# Minibinder mutations at a DUF2147 surface

A binder at this site has to cover an uneven sheet, where nonpolar side chains stand beside glycines, while accommodating the charged loops at its edge. The target was a DUF2147 domain-containing protein from Beijerinckiaceae, and the binder was a 72-residue minibinder. The structures and binding effects, however plausible, were computed rather than measured.

Target sequence: MNHLTAAAAAIIAALSSPSVASPAGEWRIADGTANVAIRSCGANFCGYVSWAKDSDMIGKPVLISMKPNGDVWAGSIVNARDGQKYIGRMSLRGEQVLKVEGCVLGGMICGGQQWSRLK

Starting binder: NEEGLSEDEKEELLLRRLQNAIWQRMFGGGTPEERAAEAAALRASGADLAQVPLSQEEFEEMQREYARRQQQ

Co-folded model of the target and the binder:
Amino acid sequence: MNHLTAAAAAIIAALSSPSVASPAGEWRIADGTANVAIRSCGANFCGYVSWAKDSDMIGKPVLISMKPNGDVWAGSIVNARDGQKYIGRMSLRGEQVLKVEGCVLGGMICGGQQWSRLK
Amino acid sequence: NEEGLSEDEKEELLLRRLQNAIWQRMFGGGTPEERAAEAAALRASGADLAQVPLSQEEFEEMQREYARRQQQ
């Protein structure tokens, strides 16, 4: 009689280490027409179109050299079609929302939107 | 349509158009020709003016107008 039953109680310990929230991941832009994948690029973050209603946009760079400065990352936002650059800033609002701003006129006029994390 | 808007409502519309134009130029917008075609289609459908793409000239003029209003 060799019935060896090891019922290991799997204690699923969800050890959520509180860590500094990161902008890395996948984000849906405010009007839902595109998603942006944000990844590390050296000491900074870079963003690329990961999905778009206009499939010609997929793979194009849109966030360039977003450098950490306290709770904000600052760099450039690039139009994927014509390559024009804008002053760009982003910051996290919790883990699920990224506030993204682009500015013109040396910062006098800024358009800000909130992106929702997909992953 | 701006007719019948108060000065505060006109300024709010101007700001919304500029903010949308910034976003469209950052993450969409297309070529100047595509923007003009979309603008015509959206105007014909009665869309919210804040959603209508701006030409480069319109965008620059509206930036100057916004700056003027902030100096008053």

Each mutant was made from the template, meaning the best binder up to that point. All mutations were in the binder.

## Ile22 to Trp

Ile22, in helix 1, lay against target Gly102, Val104 and Ile109 through Gly111. When Trp was introduced, predicted binding was weakened. No reliable pose emerged, and the indole may have been too large to sit so near the target's backbone.

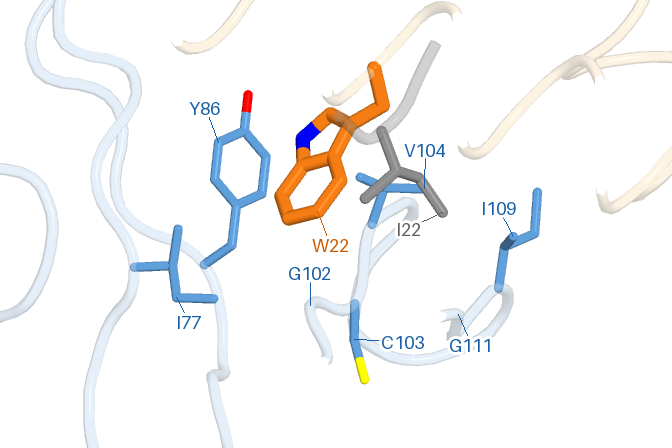
Ile22 to Trp, with the old side chain gray, the new one orange and target residues, including Gly102, Val104 and Ile109, blue. Here and below, any dashes link polar atoms that lie close in one sampled model; the text goes by what most predictions agree on, which may be fewer bonds.

## Leu18 to Trp

Leu18, also in helix 1, touched target Ile109. The modelled interaction of the Trp mutant lost strength against the template. Its placement was uncertain, so crowding was only a possible cause.

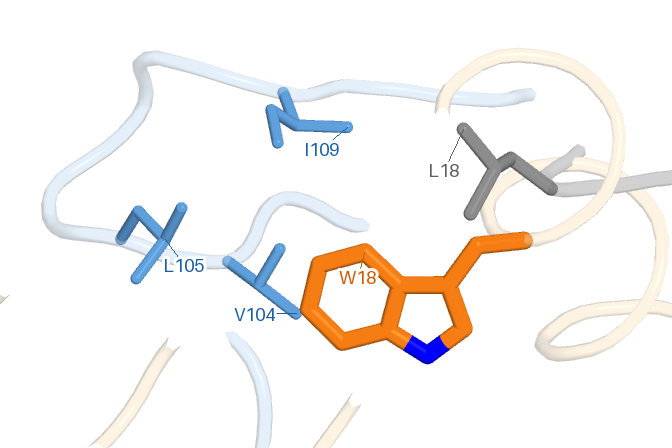
Leu18 to Trp beside target Val104, Leu105 and Ile109.

## Phe27 to Glu

Phe27, in the loop after helix 1, contacted target Ile29, Val62, Ile77 and Trp115. The Glu mutant was expected to bind on par with the template, which was retained. Glu27 lay against target Asp31 despite their like charges, and binder Trp23 lost target Gly112. Binder Met26 perhaps compensated by reaching target Val100 and forming a backbone hydrogen bond to Gln113.

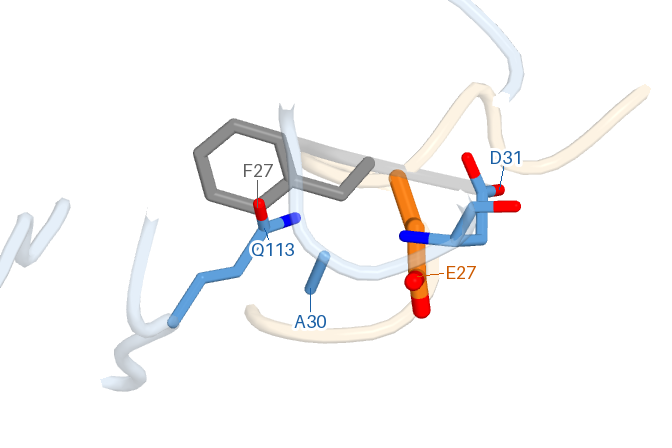
Phe27 to Glu near target Asp31 and Gln113, with the old binder laid onto the new pose.

## Met26 to Arg

Loop residue Met26 rested on target Ile77, Tyr86 and Gly102. With Arg there, the predicted interaction suffered badly. The complex could not be modelled reliably, but a charge was probably costly in this largely nonpolar patch.

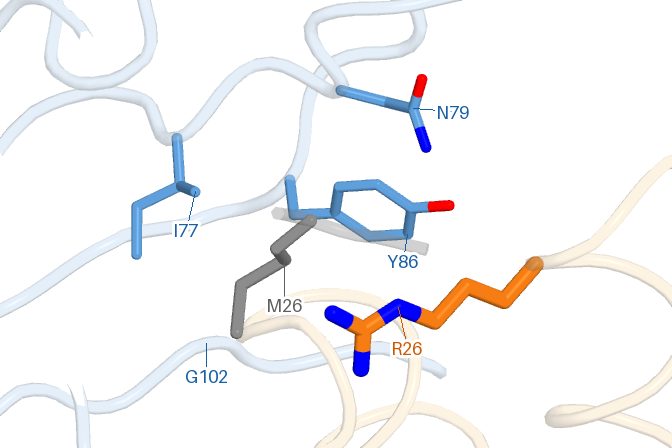
Met26 to Arg, overlaid on the earlier pose, near target Ile77 and Tyr86.

## Leu18 to Val and Gln63 to Met

Leu18 shared target Ile109 with Gln63 of helix 3, which also touched target Val104 and Leu105. According to the structural model, Val18 and Met63 together decreased binding. The pose was doubtful, and neither mutation could be blamed alone.

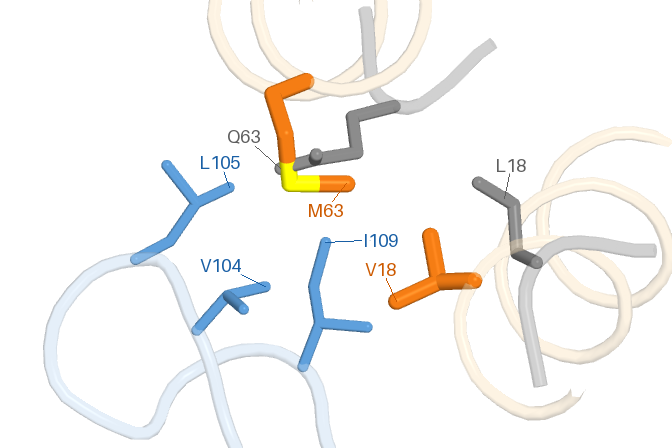
Leu18 to Val and Gln63 to Met around target Val104, Leu105 and Ile109.

## Leu18 to Phe

Phe replaced the Leu18 that met target Ile109. Relative to the template, this made the computed interaction weaker. No dependable pose was found, though a flat ring, as with Trp, may have fitted less well than leucine's branched tip.

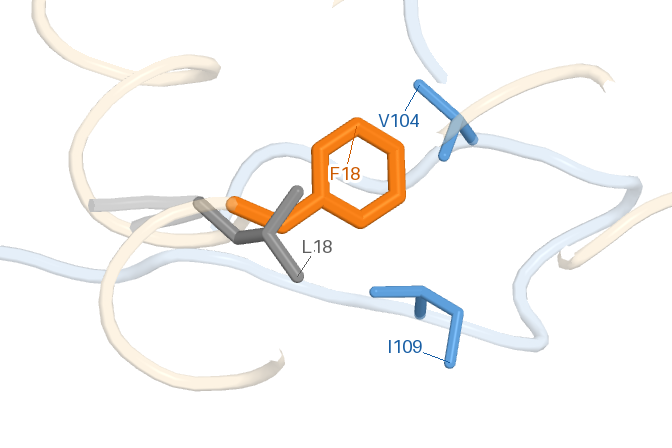
Leu18 to Phe beside target Val104 and Ile109.

## Gln63 to Tyr

Gln63 spanned target Val104, Leu105 and Ile109. When Tyr was introduced there, predicted binding was weakened. Its contacts were unresolved, but a rigid ring may have adapted less readily than flexible glutamine.

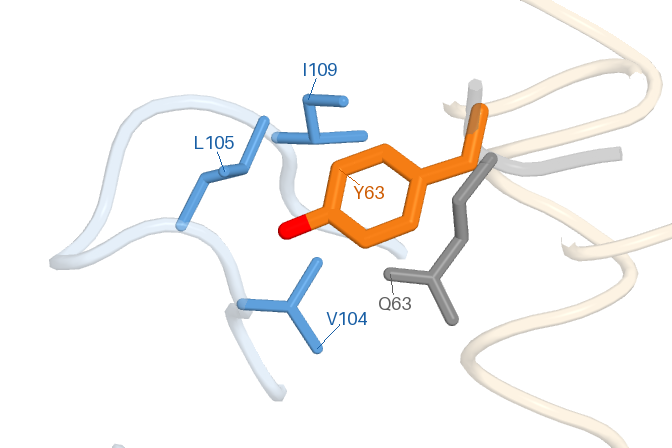
Gln63 to Tyr facing target Val104, Leu105 and Ile109.

## Leu18 to Phe and Thr31 to Gln

Leu18 contacted target Ile109, whereas binder loop residue Thr31 had no consistent partner. The double mutant's modelled interaction lost strength against the template, and its pose was unclear. Phe18 had done likewise alone and could have accounted for the loss.

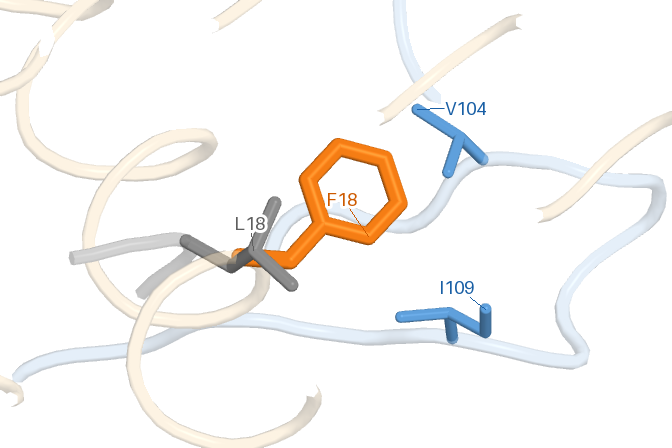
Leu18 to Phe in the double mutant, with target Val104 and Ile109.

## Arg25 to Ile

Arg25, at the end of helix 1, made a backbone hydrogen bond to target Asn79. The Ile mutant was expected to bind about as well as the template and was not kept. The bond survived, presumably because it did not need the arginine side chain.

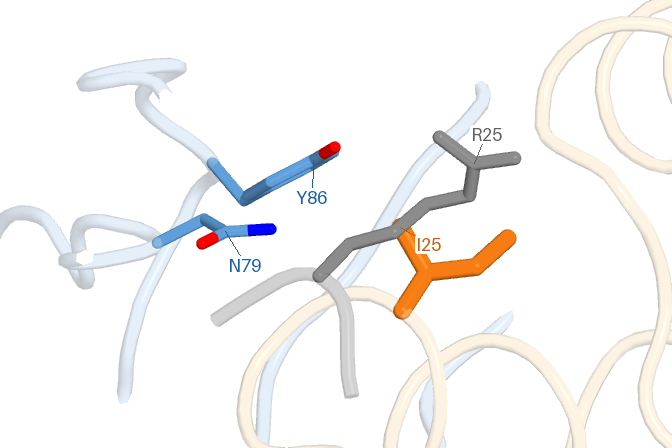
Arg25 to Ile near target Asn79 and Tyr86.

## Gln63 to Phe

Phe replaced Gln63, the neighbor of target Val104, Leu105 and Ile109. The predicted interaction suffered severely. No trustworthy pose explained this, but together with the Tyr result it suggested that rings fitted poorly here despite the nonpolar surroundings.

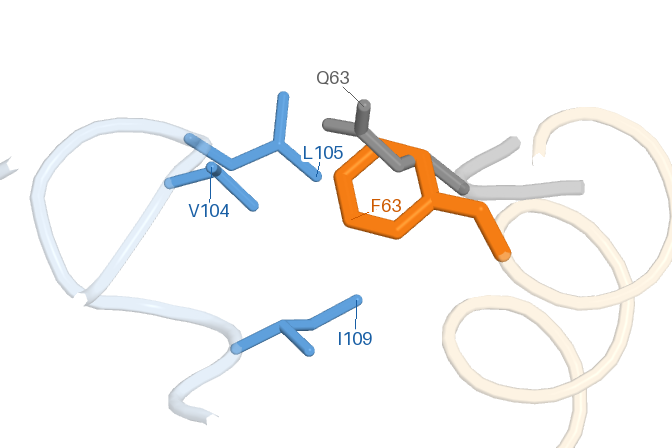
Gln63 to Phe facing target Val104, Leu105 and Ile109.

## Glu34 to Phe and Ala67 to Val

Glu34, in helix 2, had no lasting target contact, and Ala67, in helix 3, grazed target Met108. According to the model, the mutations left binding essentially unaffected, so the template stayed. Val67 met target Leu105, apparently to little effect, while Phe34 found no regular partner.

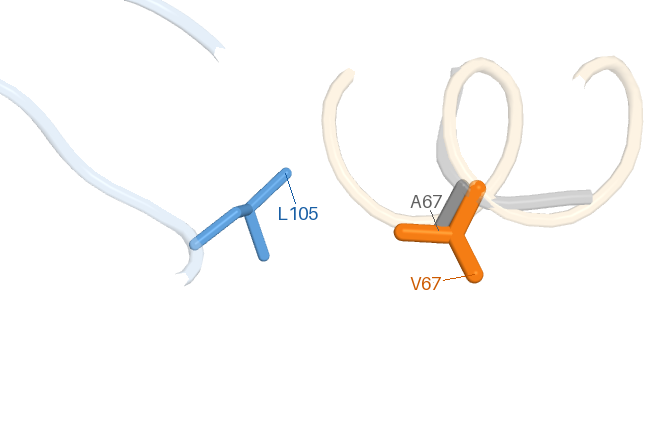
Ala67 to Val beside target Leu105, with the old binder laid onto the new pose.

## Gln19 to Leu and Arg25 to Leu

In helix 1, Gln19 lay on target Gly111, and Arg25 made its backbone bond to target Asn79. Relative to the template, the two leucines made the computed interaction weaker. The pose was uncertain. Since position 25 had tolerated Ile, Leu19 was the likelier cause, though it was never tested alone.

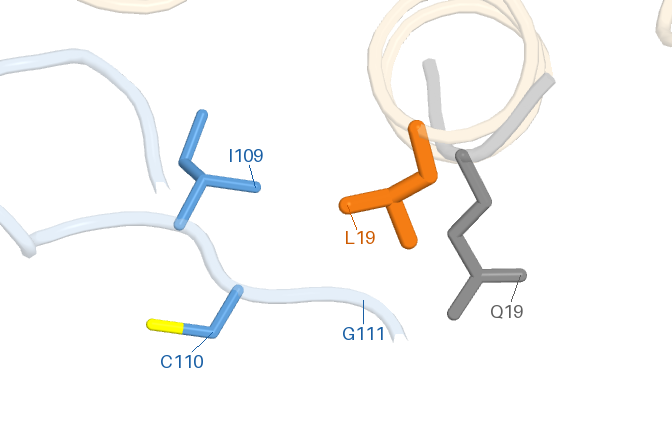
Gln19 to Leu alongside target Ile109, Cys110 and Gly111.

## Met26 to Leu and Gly28 to Val

In the binder's loop, Met26 covered target Ile77, Tyr86 and Gly102, while Gly28 only brushed target Asn79 and Arg81. When both mutations were introduced, predicted binding improved, and this mutant became the template.

Leu26 kept target Ile77 and Tyr86, and Val28 reached target Ala80. Binder Gly29 gained backbone-to-backbone hydrogen bonds with target Lys53 and Asp54, and binder Gly30 a backbone bond to target Arg81. Replacing a flexible glycine may have ordered the loop, but the two mutations' effects were not separated.

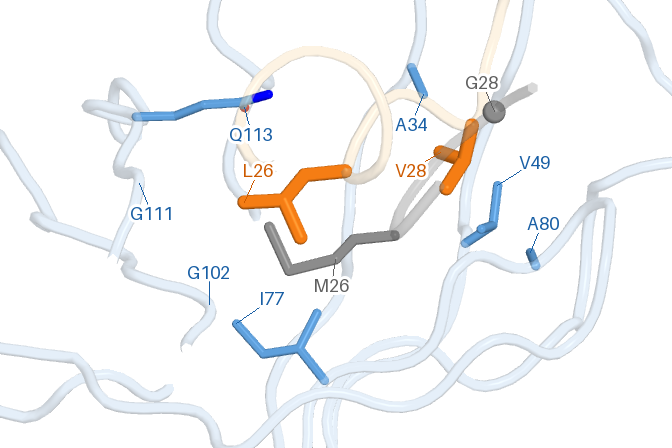
Met26 to Leu and Gly28 to Val among target Ile77, Ala80 and Gly102.

## Trp23 to Ala

In the new template, Trp23 of helix 1 touched target Gly112 and Gln113. The Ala mutant's modelled interaction gained strength, and the mutation was carried forward. Ala23 still met target Gly112 and made a backbone hydrogen bond to Gln113. The smaller side chain may have let the helix settle against that strand.

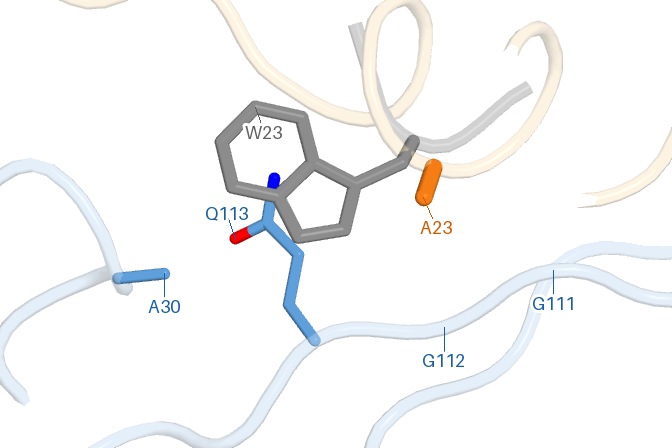
Trp23 to Ala beside target Gly111, Gly112 and Gln113.

## Ile22 to Tyr

Ile22 now touched target Tyr86 as well as Gly102, Val104 and Ile109 through Gly111. The Tyr mutant was expected to bind far more weakly than the template. It could not be placed reliably, and like Trp it probably overfilled the space that isoleucine occupied.

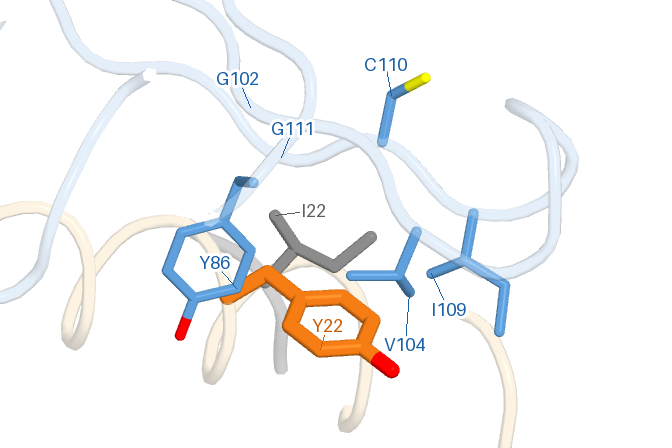
Ile22 to Tyr among target Tyr86, Gly102, Val104 and Ile109.

## Leu18 to Ser

Leu18 still rested on target Ile109. With Ser in its place, the predicted interaction suffered greatly. Ser18 scarcely reached that residue, the binder shifted, and its Ile22 lost target Gly102. Leucine therefore seemed to help hold the helix in position.

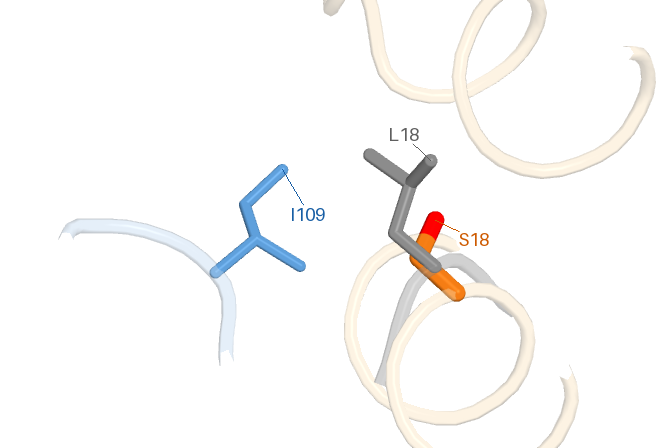
Leu18 to Ser opposite target Ile109.

## Val28 to Ile

In this template, Val28 only skimmed target Thr33, Met57, Asn79 and Arg81. According to the model, Ile left binding about the same, and Val was retained. Ile28 lay against target Ala34, Val49, Asn79 and Ala80, while binder Phe27 and Phe59 reached target Asp31 and Tyr86, respectively. The contacts did not explain the lack of benefit.

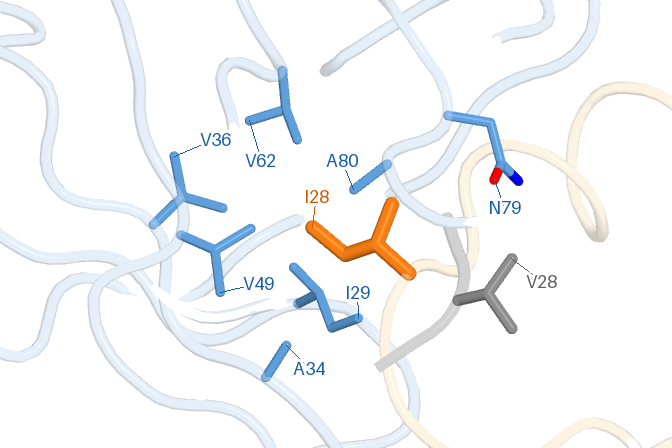
Val28 to Ile among target Ala34, Val49, Asn79 and Ala80.

## Leu15 to Val

Leu15, in helix 1, had marginal contact with target Ile109. Val made the computed interaction neither stronger nor weaker and was not adopted. Val15 met target Ile109 more fully and binder Tyr66 gained target Leu105, contacts that were perhaps too peripheral to matter.

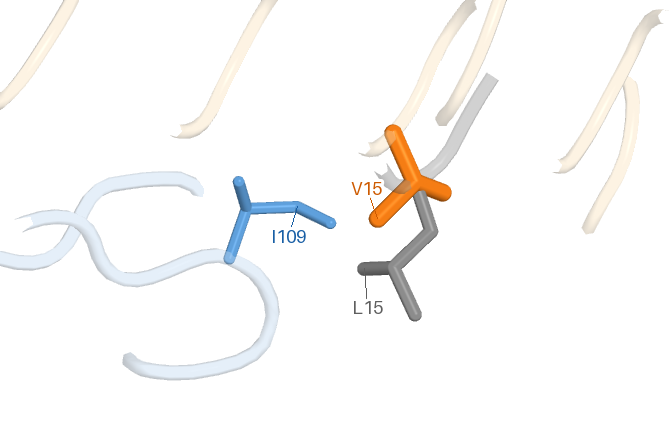
Leu15 to Val beside target Ile109.

## Phe27 to Val

In this template, Phe27 lay against only target Ile29. When Val was introduced, predicted binding improved greatly, and the mutant became the template.

Val27 contacted target Val62 and Trp115 and formed a backbone-to-backbone hydrogen bond with Ala80. Binder Leu26 and Val28 gained backbone bonds to target Gln113 and Asn79, respectively, and Val28 also settled against target Met57. Binder Gly29 lost its bonds to target Thr33, Lys53 and Asp54. The compact side chain likely let the loop reseat, combining nonpolar contact with backbone pairing.

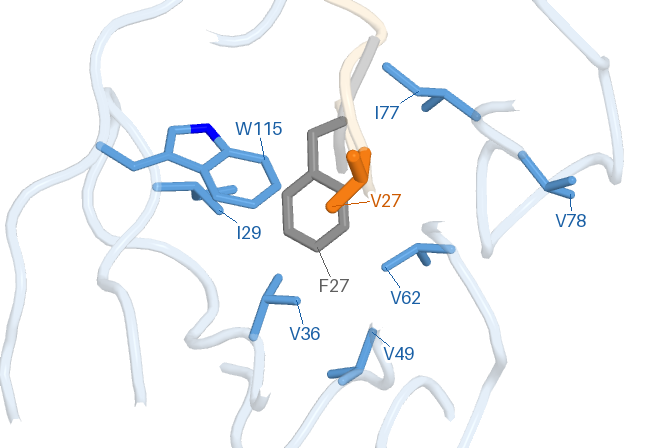
Phe27 to Val among target Ile29, Val62, Ile77 and Trp115.

## The resulting design

The best design carried Trp23 to Ala, Met26 to Leu, Phe27 to Val and Gly28 to Val. It was predicted to bind far better than the starting binder, with a confidently modelled interface.

Final binder: NEEGLSEDEKEELLLRRLQNAIAQRLVVGGTPEERAAEAAALRASGADLAQVPLSQEEFEEMQREYARRQQQ

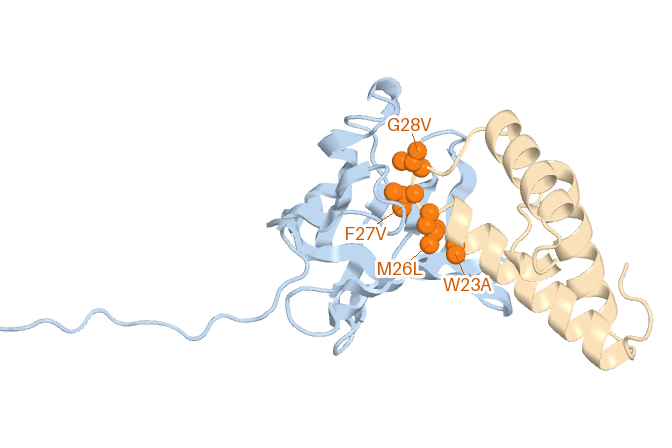
The final complex, with the target pale blue, the binder pale orange and the side chains that differ from the start as orange spheres.

## What this target wanted from a binder

The predictions favored aliphatic anchors on helix 1: Leu18 against target Ile109, and Ile22 over the patch around target Gly102 and Gly111. They preferred small Ala to Trp at position 23. In the loop, they favored Leu26 on target Ile77 and Tyr86, Val27 on target Val62 and Trp115, and Val or Ile at position 28. Backbone hydrogen bonds to target Asn79, Ala80, Arg81 and Gln113 accompanied this packing. On helix 3, Gln63 was best left against target Val104, with binder Tyr66 covering target Met108 and Ile109.

The predictions disfavored aromatic rings at binder positions 18, 22 and 63, Ser at 18, Arg at 26 and, less certainly, Leu at 19. Added nonpolar contact at positions 15, 28 and 67 did not by itself raise predicted binding. Overall, they favored modestly sized side chains that appeared to fill the surface while leaving the backbone free to form hydrogen bonds.